User: What surface does this minibinder cover on its target, an acyltransferase from Flavobacteriales?

Target: MFPQNIILGDYVYLGPGGMINAMGGVEICTGTIIGPNFLILSANHNFNSKKLVPYDETHILKKVTIGVGCWIGANVILTPGTTIGKGVIIGAGAVVSGIIPDYSIVVGNPAKIIKQRDKEQFDLLISQEAYYLKSKNGGIIKPNFDGI

Starting binder: GNFIRFKDIEDRQAELFKEAQRLVRKEAKKAGREFTDEEFDAAFEKLLEELEAEDAERRRRARQ

The predicted pose of the binder on its target:
């Protein structure tokens, strides 16, 4: 489970049915919205074992990072070591690995970059803290936890 | 399990998660150890219950 290994920014949405294996660490930066039924994996079983098949009790840990202000569609899988830049859009159903540059639009399995977004417009909105969840709730998204 | 599963509690799930982390880290630091998955789950469930109670109270007041 490893909830200690997850870092979440402000104004993040995690869609229902989503799952995270955080053994290798997962960071999801401010303003990112992730659709339903996502899967984020930050570890593999050690399939290079010389002791057991198909793997042994050890793990290969690879942190997953998702930059500021991304939109990740429904049913997306991020594999161990995936590094997603800021302002990235990932189409529904994609399976993503490796490094996805800032401002990319990515689709498919295997994932492919099909377009780049307008960098200057994106950075302007970020400088204004123009996050969707901030605007939606009038800037009030923190539950009241009196007595905790 | 190896997986954290996310529930639909509108757009407040990430804030609930962060508050649960903060609470269990605070207590674990006092004890000089890392928090356990069970401690995190207990904190998360308690916060979820309080959130649901607040929502129920808010709905009750909205139509009085």
């Amino acid at each position: 489970m490893f909830p200690q290994n997850i870092i979440l920014g402000d104004y993040v949405y995690l869609g229902p049915g989503g799952m995270i294996n955080a053994m290798g660490g997962v960071e999801i930066c401010t303003g990112t919205i992730i659709g339903p039924n996502f899967l984020i994996l930050s570890a593999n079983h050690n399939f290079n074992s010389k002791k057991l098949v198909p793997y042994d009790e050890t793990h290969i840990l690879k942190k997953v990072t998702i930059g500021v202000g991304c939109w990740i569609g429904a049913n997306v899988i991020l594999t161990p070591g995936t590094t997603i830049g800021k302002g990235v859009i990932i189409g529904a159903g994609a399976v993503v690995s490796g490094i996805i540059p800032d401002y990319s639009i990515v689709v498919g399995n295997p994932a492919k970059i099909i377009k780049q977004r307008d960098k200057e417009q994106f950075d302007l909105l970020i400088s204004q803290e123009a996050y969707y969840l901030k605007s939606k709730n009038g800037g009030i998204i923190k539950p009241n936890f009196d007595g905790i | 399990g190896n997986f954290i599963r996310f529930k639909d509690i509108e757009d407040r799930q990430a804030e609930l998660f962060k508050e649960a982390q903060r609470l269990v880290r605070k207590e674990a630091k006092k004890a000089g150890r890392e928090f356990t998955d069970e401690e995190f789950d207990a904190a998360f469930e308690k916060l979820l219950e309080e959130l649901e109670a607040e929502d129920a109270e808010r709905r009750r007041r909205a139509r009085q």

Model: The site spans the target's N-terminal residues, the short strands and loops that follow, and a C-terminal stretch from about Leu133 to Ile148. It mixes hydrophobic side chains and backbone edges with a few charges. All structures and outcomes here come from computational prediction, so real binding may differ.

User: Each variant builds on the best design so far, the baseline. What does changing the binder's Ile4 to Met do?

Model: It is predicted to boost binding and becomes the baseline. The starting design has no reliable pose, whereas Met4, in the binder's strand, rests against target Met1 and forms a backbone hydrogen bond with target Ile20. The flexible side chain may help the strand settle.

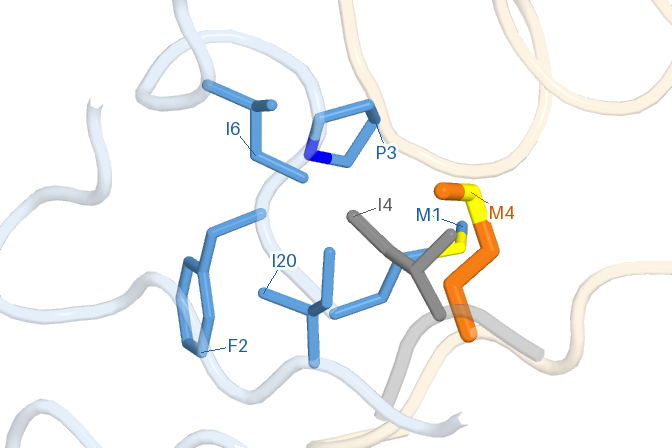
Ile4 to Met near target Met1 and Ile20, with the old side chain gray, the new one orange and target residues blue. In every panel, a dashed line is a polar contact in that particular model; some don't hold up in repeat predictions, and the text doesn't count them.

User: What about Arg25 to Glu?

Model: This variant ranks far worse. Arg25, in the binder's first helix, donates a hydrogen bond to the backbone of target Gln4. Glutamate cannot do that and reverses the charge, either of which might explain why no dependable pose remains.

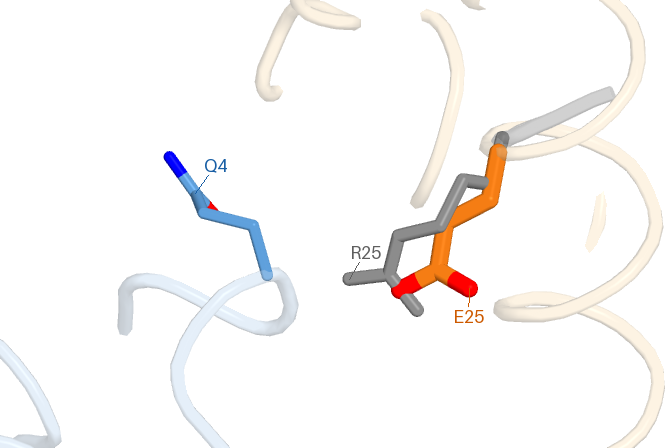
Arg25 to Glu beside target Gln4.

User: And Phe17 to Tyr with Phe35 to His?

Model: Predicted affinity decreases sharply, and the pose becomes uncertain. In the baseline, Phe17 on the first helix lies against target Pro3, Ile6 and Leu8, while Phe35 in a loop covers target Pro3 and Gln4. Both replacements add polarity to largely greasy contacts, and either could be responsible.

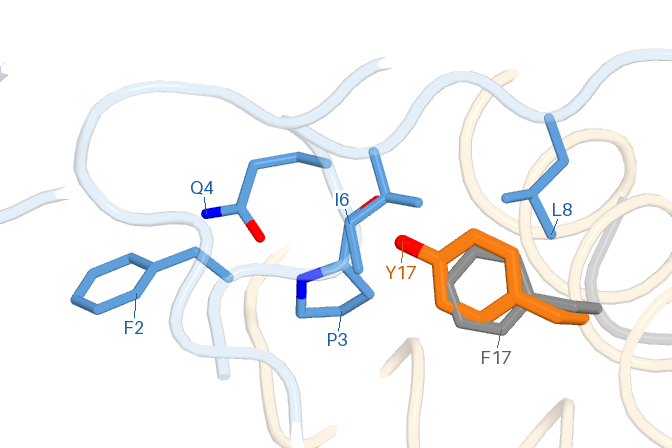
Phe17 to Tyr near target Pro3, Ile6 and Leu8.

User: How do Leu16 to Ile and Gln21 to Pro fare?

Model: They underperform badly in silico, with no reliable placement. Leu16 touches target Phe145, and Gln21 hydrogen bonds to the backbone of target Pro3 and Ile6. Proline cannot supply those bonds and tends to break helices, making it the likelier culprit, though the mutations are not separated.

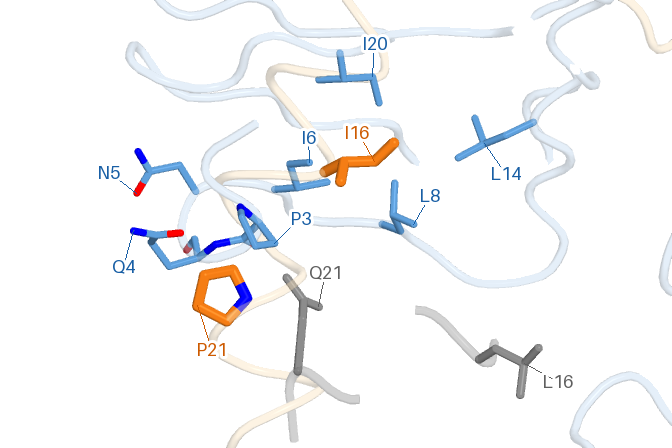
Gln21 to Pro and Leu16 to Ile, with target Pro3, Gln4 and Ile6.

User: What happens with Glu15 to Lys and Phe17 to Tyr?

Model: The pair is predicted to be strongly deleterious. Glu15 lies against target Ile141 and Pro143, close to the like charge of target Asp10. Lysine might ease that repulsion, yet no convincing pose emerges. Tyr17 recurs here, suggesting that its hydroxyl suits the hydrophobic patch poorly, but it never appears alone.

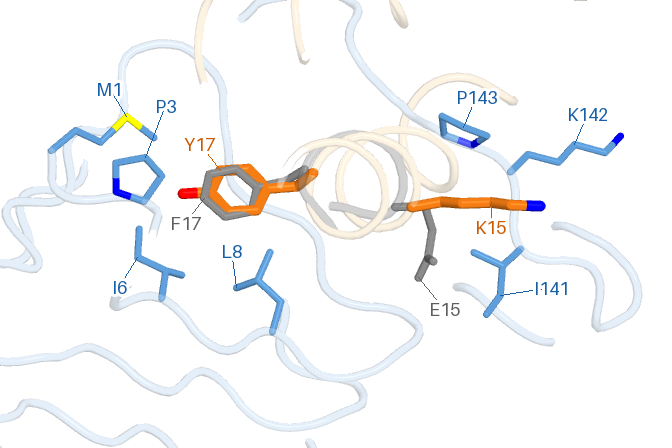
Phe17 to Tyr and Glu15 to Lys, with target Pro3, Ile6, Leu8 and Pro143.

User: Does Asp37 to Ala change anything?

Model: It is predicted to be neutral, so the baseline stays. In the binder's second helix, Asp37 touches target Met1, while alanine touches target Pro3 instead. The carboxylate appears dispensable.

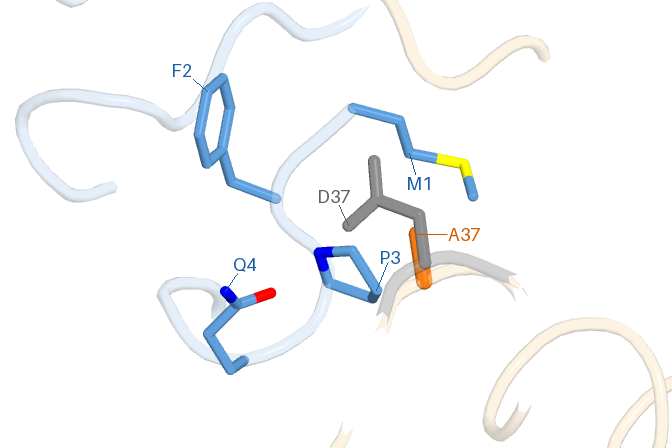
Asp37 to Ala near target Met1 and Pro3.

User: What about Asp11 to Leu, Ala14 to Gln and Phe17 to Arg together?

Model: They are predicted to diminish binding greatly, and the binder has no trustworthy pose. Leucine cannot keep the salt bridge from the binder's Asp11 to target Lys136. Glutamine adds bulk where Ala14 meets target Val12, and arginine brings charge to the hydrophobic patch under Phe17. Any of these could be costly.

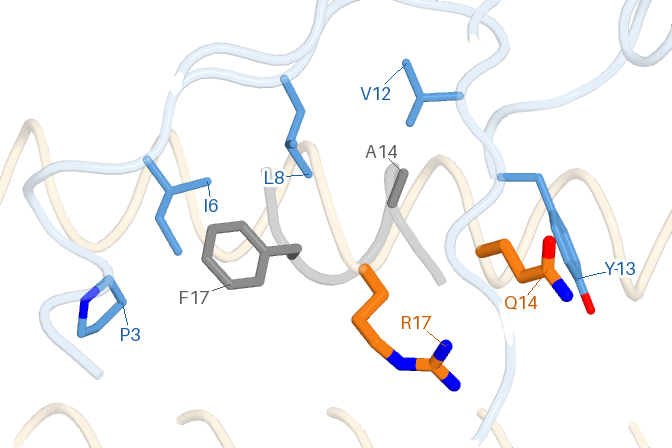
Phe17 to Arg and Ala14 to Gln, with target Ile6, Leu8 and Val12.

User: And Leu16 to Phe?

Model: It ranks about the same and is not kept. Either side chain rests on target Phe145, so there seems to be room for a larger hydrophobe. The pose shifts, adding contacts with target Leu8, Tyr13 and Asn137, while the binder's Glu50 leaves target Ile148.

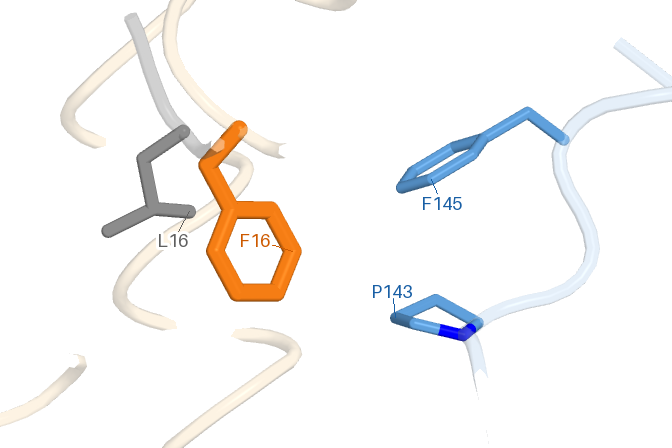
Leu16 to Phe beside target Pro143 and Phe145.

User: What do Met4 to Ile, Asp8 to Ser and Ile9 to Val do?

Model: Predicted affinity increases markedly, and all three enter the baseline. The restored Ile4 keeps the backbone bond to target Ile20 and reaches target Pro3 and Ile6 as well as Met1. In the binder's loop, Asp8 lies against target Pro16, whereas Ser8 only grazes that region. Val9 touches target Pro16 and makes a backbone hydrogen bond to target Tyr13, where Ile9 has no steady contact.

Since the starting design also has Ile4, its fit probably depends on the smaller loop residues.

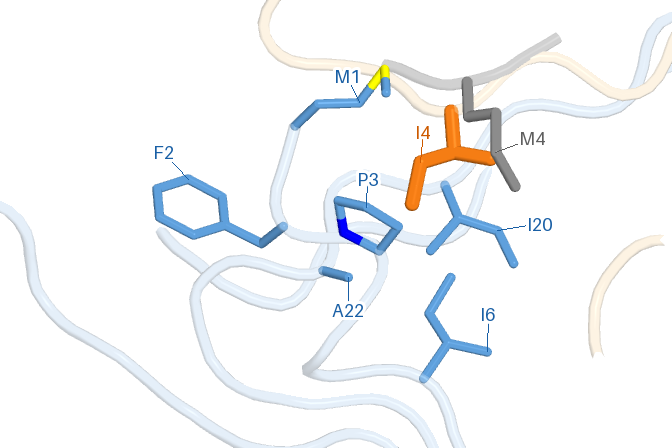
Met4 to Ile among target Met1, Pro3, Ile6 and Ile20.

User: How about Glu10 to Leu with Phe17 to Met?

Model: The variant ranks much worse. The binder's position 10 only brushes target Tyr13 with either residue. Met17 still reaches target Ile6 and Leu8 but misses Pro3, hinting that the broad ring covers this patch better, though Leu10 may contribute to the drop.

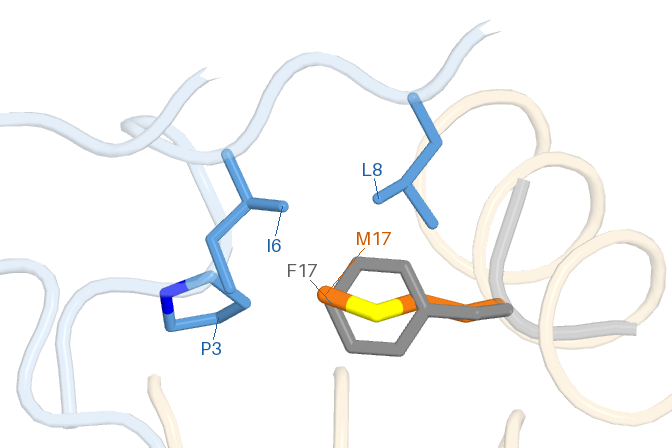
Phe17 to Met near target Pro3, Ile6 and Leu8.

User: And Phe6 to Trp, Lys18 to Leu and Arg25 to Lys?

Model: This combination is predicted to be highly deleterious and yields no reliable pose. The binder's Phe6 nestles against target Leu14, Ile20 and Phe38 while its backbone pairs with target Gly17 and Gly18, so tryptophan may be too bulky. Leu18 gives up lysine's salt bridge to target Asp10 and hydrogen bond to the backbone of target Gly9. Lys25 keeps the charge but has less reach toward target Gln4. Their shares are unknown.

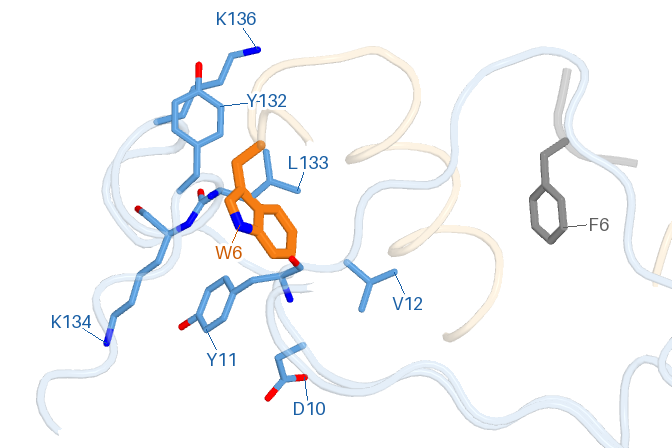
Phe6 to Trp, with target Tyr11, Val12 and Leu133 among the residues drawn.

User: What if Ser8 goes back to Asp?

Model: Predicted affinity decreases steeply, leaving the pose uncertain. Ser8 only skims target Leu14, Gly15 and Pro16, so its contacts explain little. Aspartate may disturb the loop's shape or be costly to hold near that uncharged surface. An earlier baseline docks with Asp8, but serine clearly matters to the prediction alongside Ile4 and Val9.

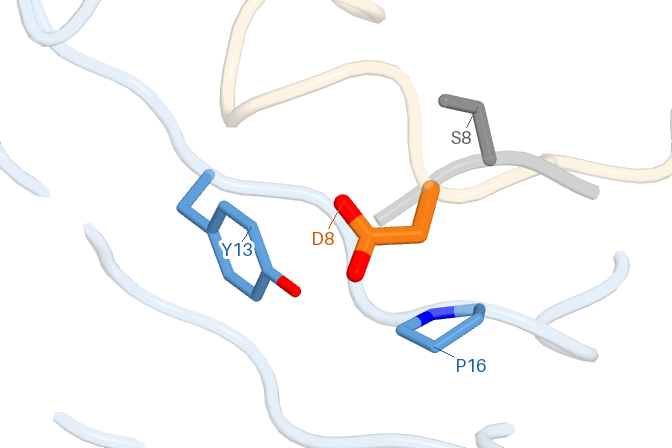
Ser8 to Asp near target Tyr13 and Pro16.

User: What does Asp41 to Ser do?

Model: Predicted binding is essentially unchanged, and Asp41 stays. From the second helix it presses against target Met1, which serine scarcely reaches, so that contact seems to count for little here.

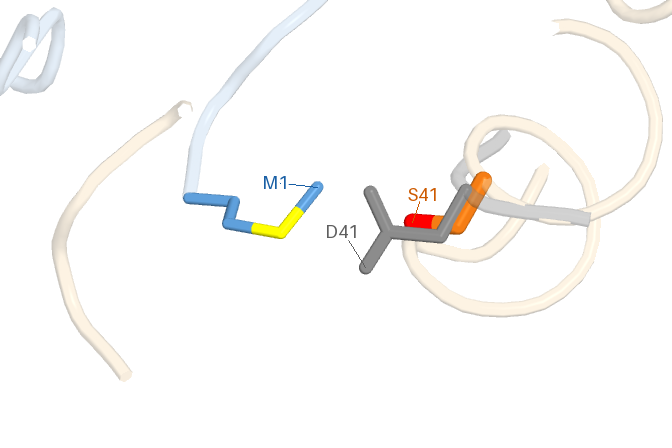
Asp41 to Ser beside target Met1.

User: And Asp37 to Gly with Phe40 to Leu?

Model: The pair outperforms the baseline in silico and replaces it. Asp37's hydrogen bond to the backbone of target Met1 disappears, as does Phe40's contact with target Pro3, and neither new residue touches the target steadily. The binder's Arg25 and Phe35 also let go.

In exchange, the binder's Gln21 and Val24 settle against target Gln4, and Asp11 hydrogen bonds to target Asn137. Less bulk on the second helix may let the first seat better.

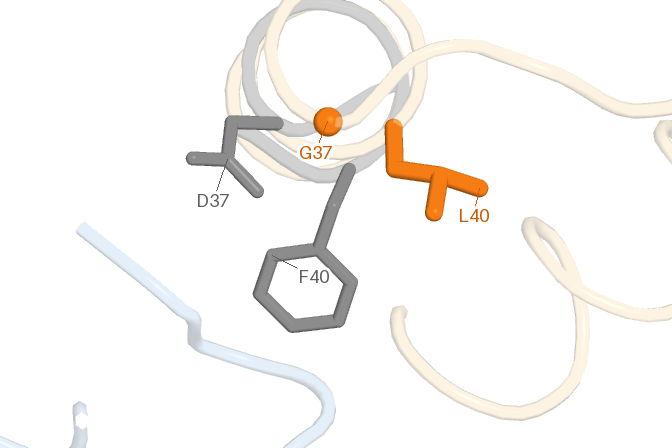
The binder's Asp37 to Gly and Phe40 to Leu, with no target residue close enough to be drawn.

User: What about returning Leu40 to Phe?

Model: That is predicted to diminish binding substantially. The ring regains target Pro3, and the binder's Phe35 and Leu47 pick up contacts, but Gln21 and Val24 leave target Gln4 and Asp11 loses its bond to target Asn137. This single mutation supports leucine's importance with Gly37 present, perhaps because the ring props the binder in a poorer position.

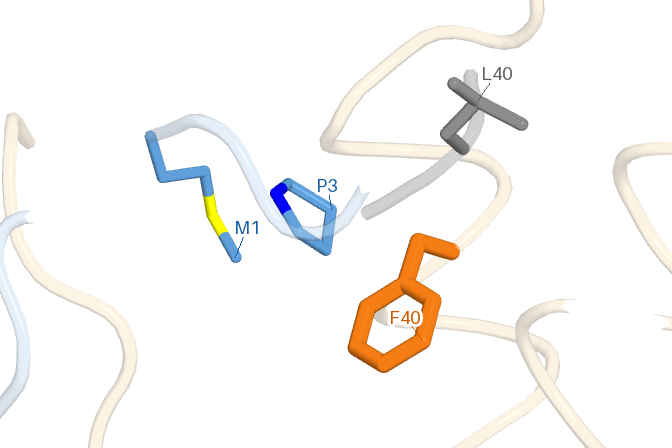
Leu40 to Phe near target Met1 and Pro3.

User: How do Gly37 to Asp and Asp41 to Ser compare?

Model: They rank far worse. Asp37 and Leu40 now meet target Pro3, which Phe17 loses, and Gln21 and Val24 leave target Gln4. Ser41 also lacks aspartate's packing and hydrogen bond with target Met1. Its earlier neutrality points toward Asp37 as the cause, but that comes from a different baseline.

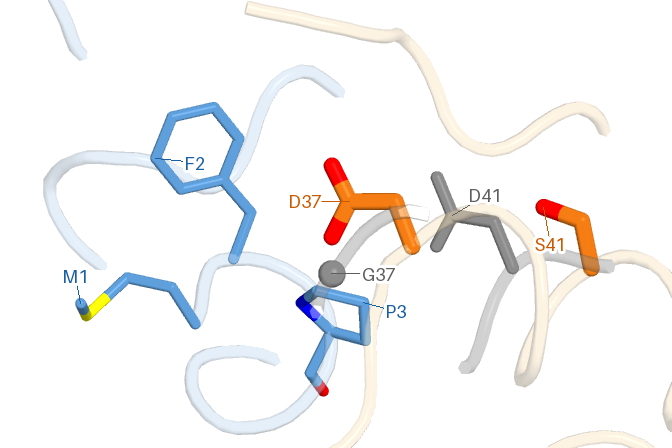
Asp41 to Ser and Gly37 to Asp near target Met1, Phe2 and Pro3.

User: And Asp11 to Thr with Asp41 to Ser?

Model: This variant underperforms in silico, so the baseline stands. Thr11 keeps touching target Leu133 but loses the salt bridge to target Lys136 and the hydrogen bond to target Asn137. The neighboring Arg12 also leaves target Ile141 and Pro143. Ser41 preserves the contacts with target Met1 here, so the missing charge at position 11 is the more plausible cause.

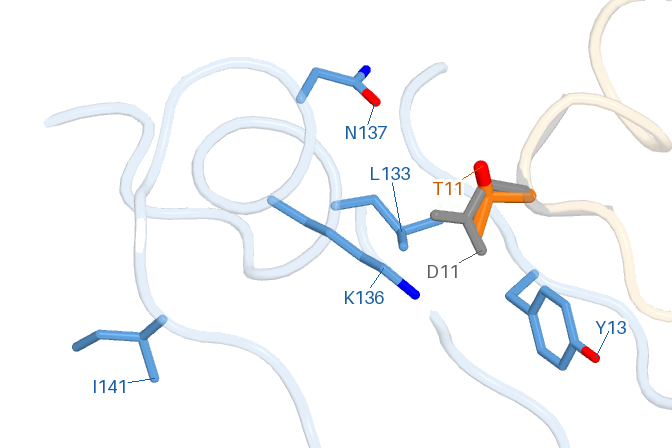
Asp11 to Thr near target Leu133, Lys136 and Asn137.

User: Which design comes out best overall?

Model: The one carrying Asp8 to Ser, Ile9 to Val, Asp37 to Gly and Phe40 to Leu. It ranks far better than the start and has a confidently predicted interface.

Its sequence is: GNFIRFKSVEDRQAELFKEAQRLVRKEAKKAGREFTGEELDAAFEKLLEELEAEDAERRRRARQ

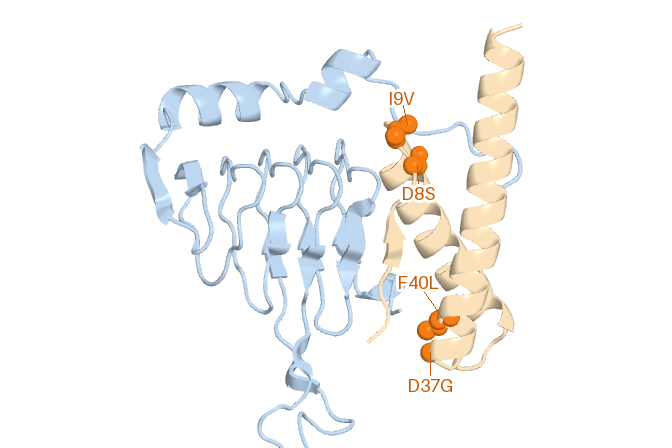
The final complex, with the target pale blue, the binder pale orange and side chains that differ from the start as orange spheres.

User: So what does this target want from a binder?

Model: The predictions favor a short strand that pairs with the backbone of target Gly17, Gly18 and Ile20, with hydrophobic Ile4 and Phe6 packed alongside. The following loop does best with small Ser8 and Val9, and with acidic Asp11 facing target Lys136 and Asn137.

On the first helix, the favored design places Phe17 over target Pro3, Ile6 and Leu8, a hydrophobe at position 16 on target Phe145, Lys18 by target Asp10, and Gln21 where it can hydrogen bond to the target backbone. Support for many of these comes from combined mutations, so their individual importance is less certain.

The predictions argue against aspartate at binder position 8, glutamate at 25 and, more tentatively, replacing Phe17 or putting proline in the first helix. On the second helix they favor Gly37 with Leu40, since bulkier residues there touch the target's N-terminal end but seem to cost better contacts elsewhere.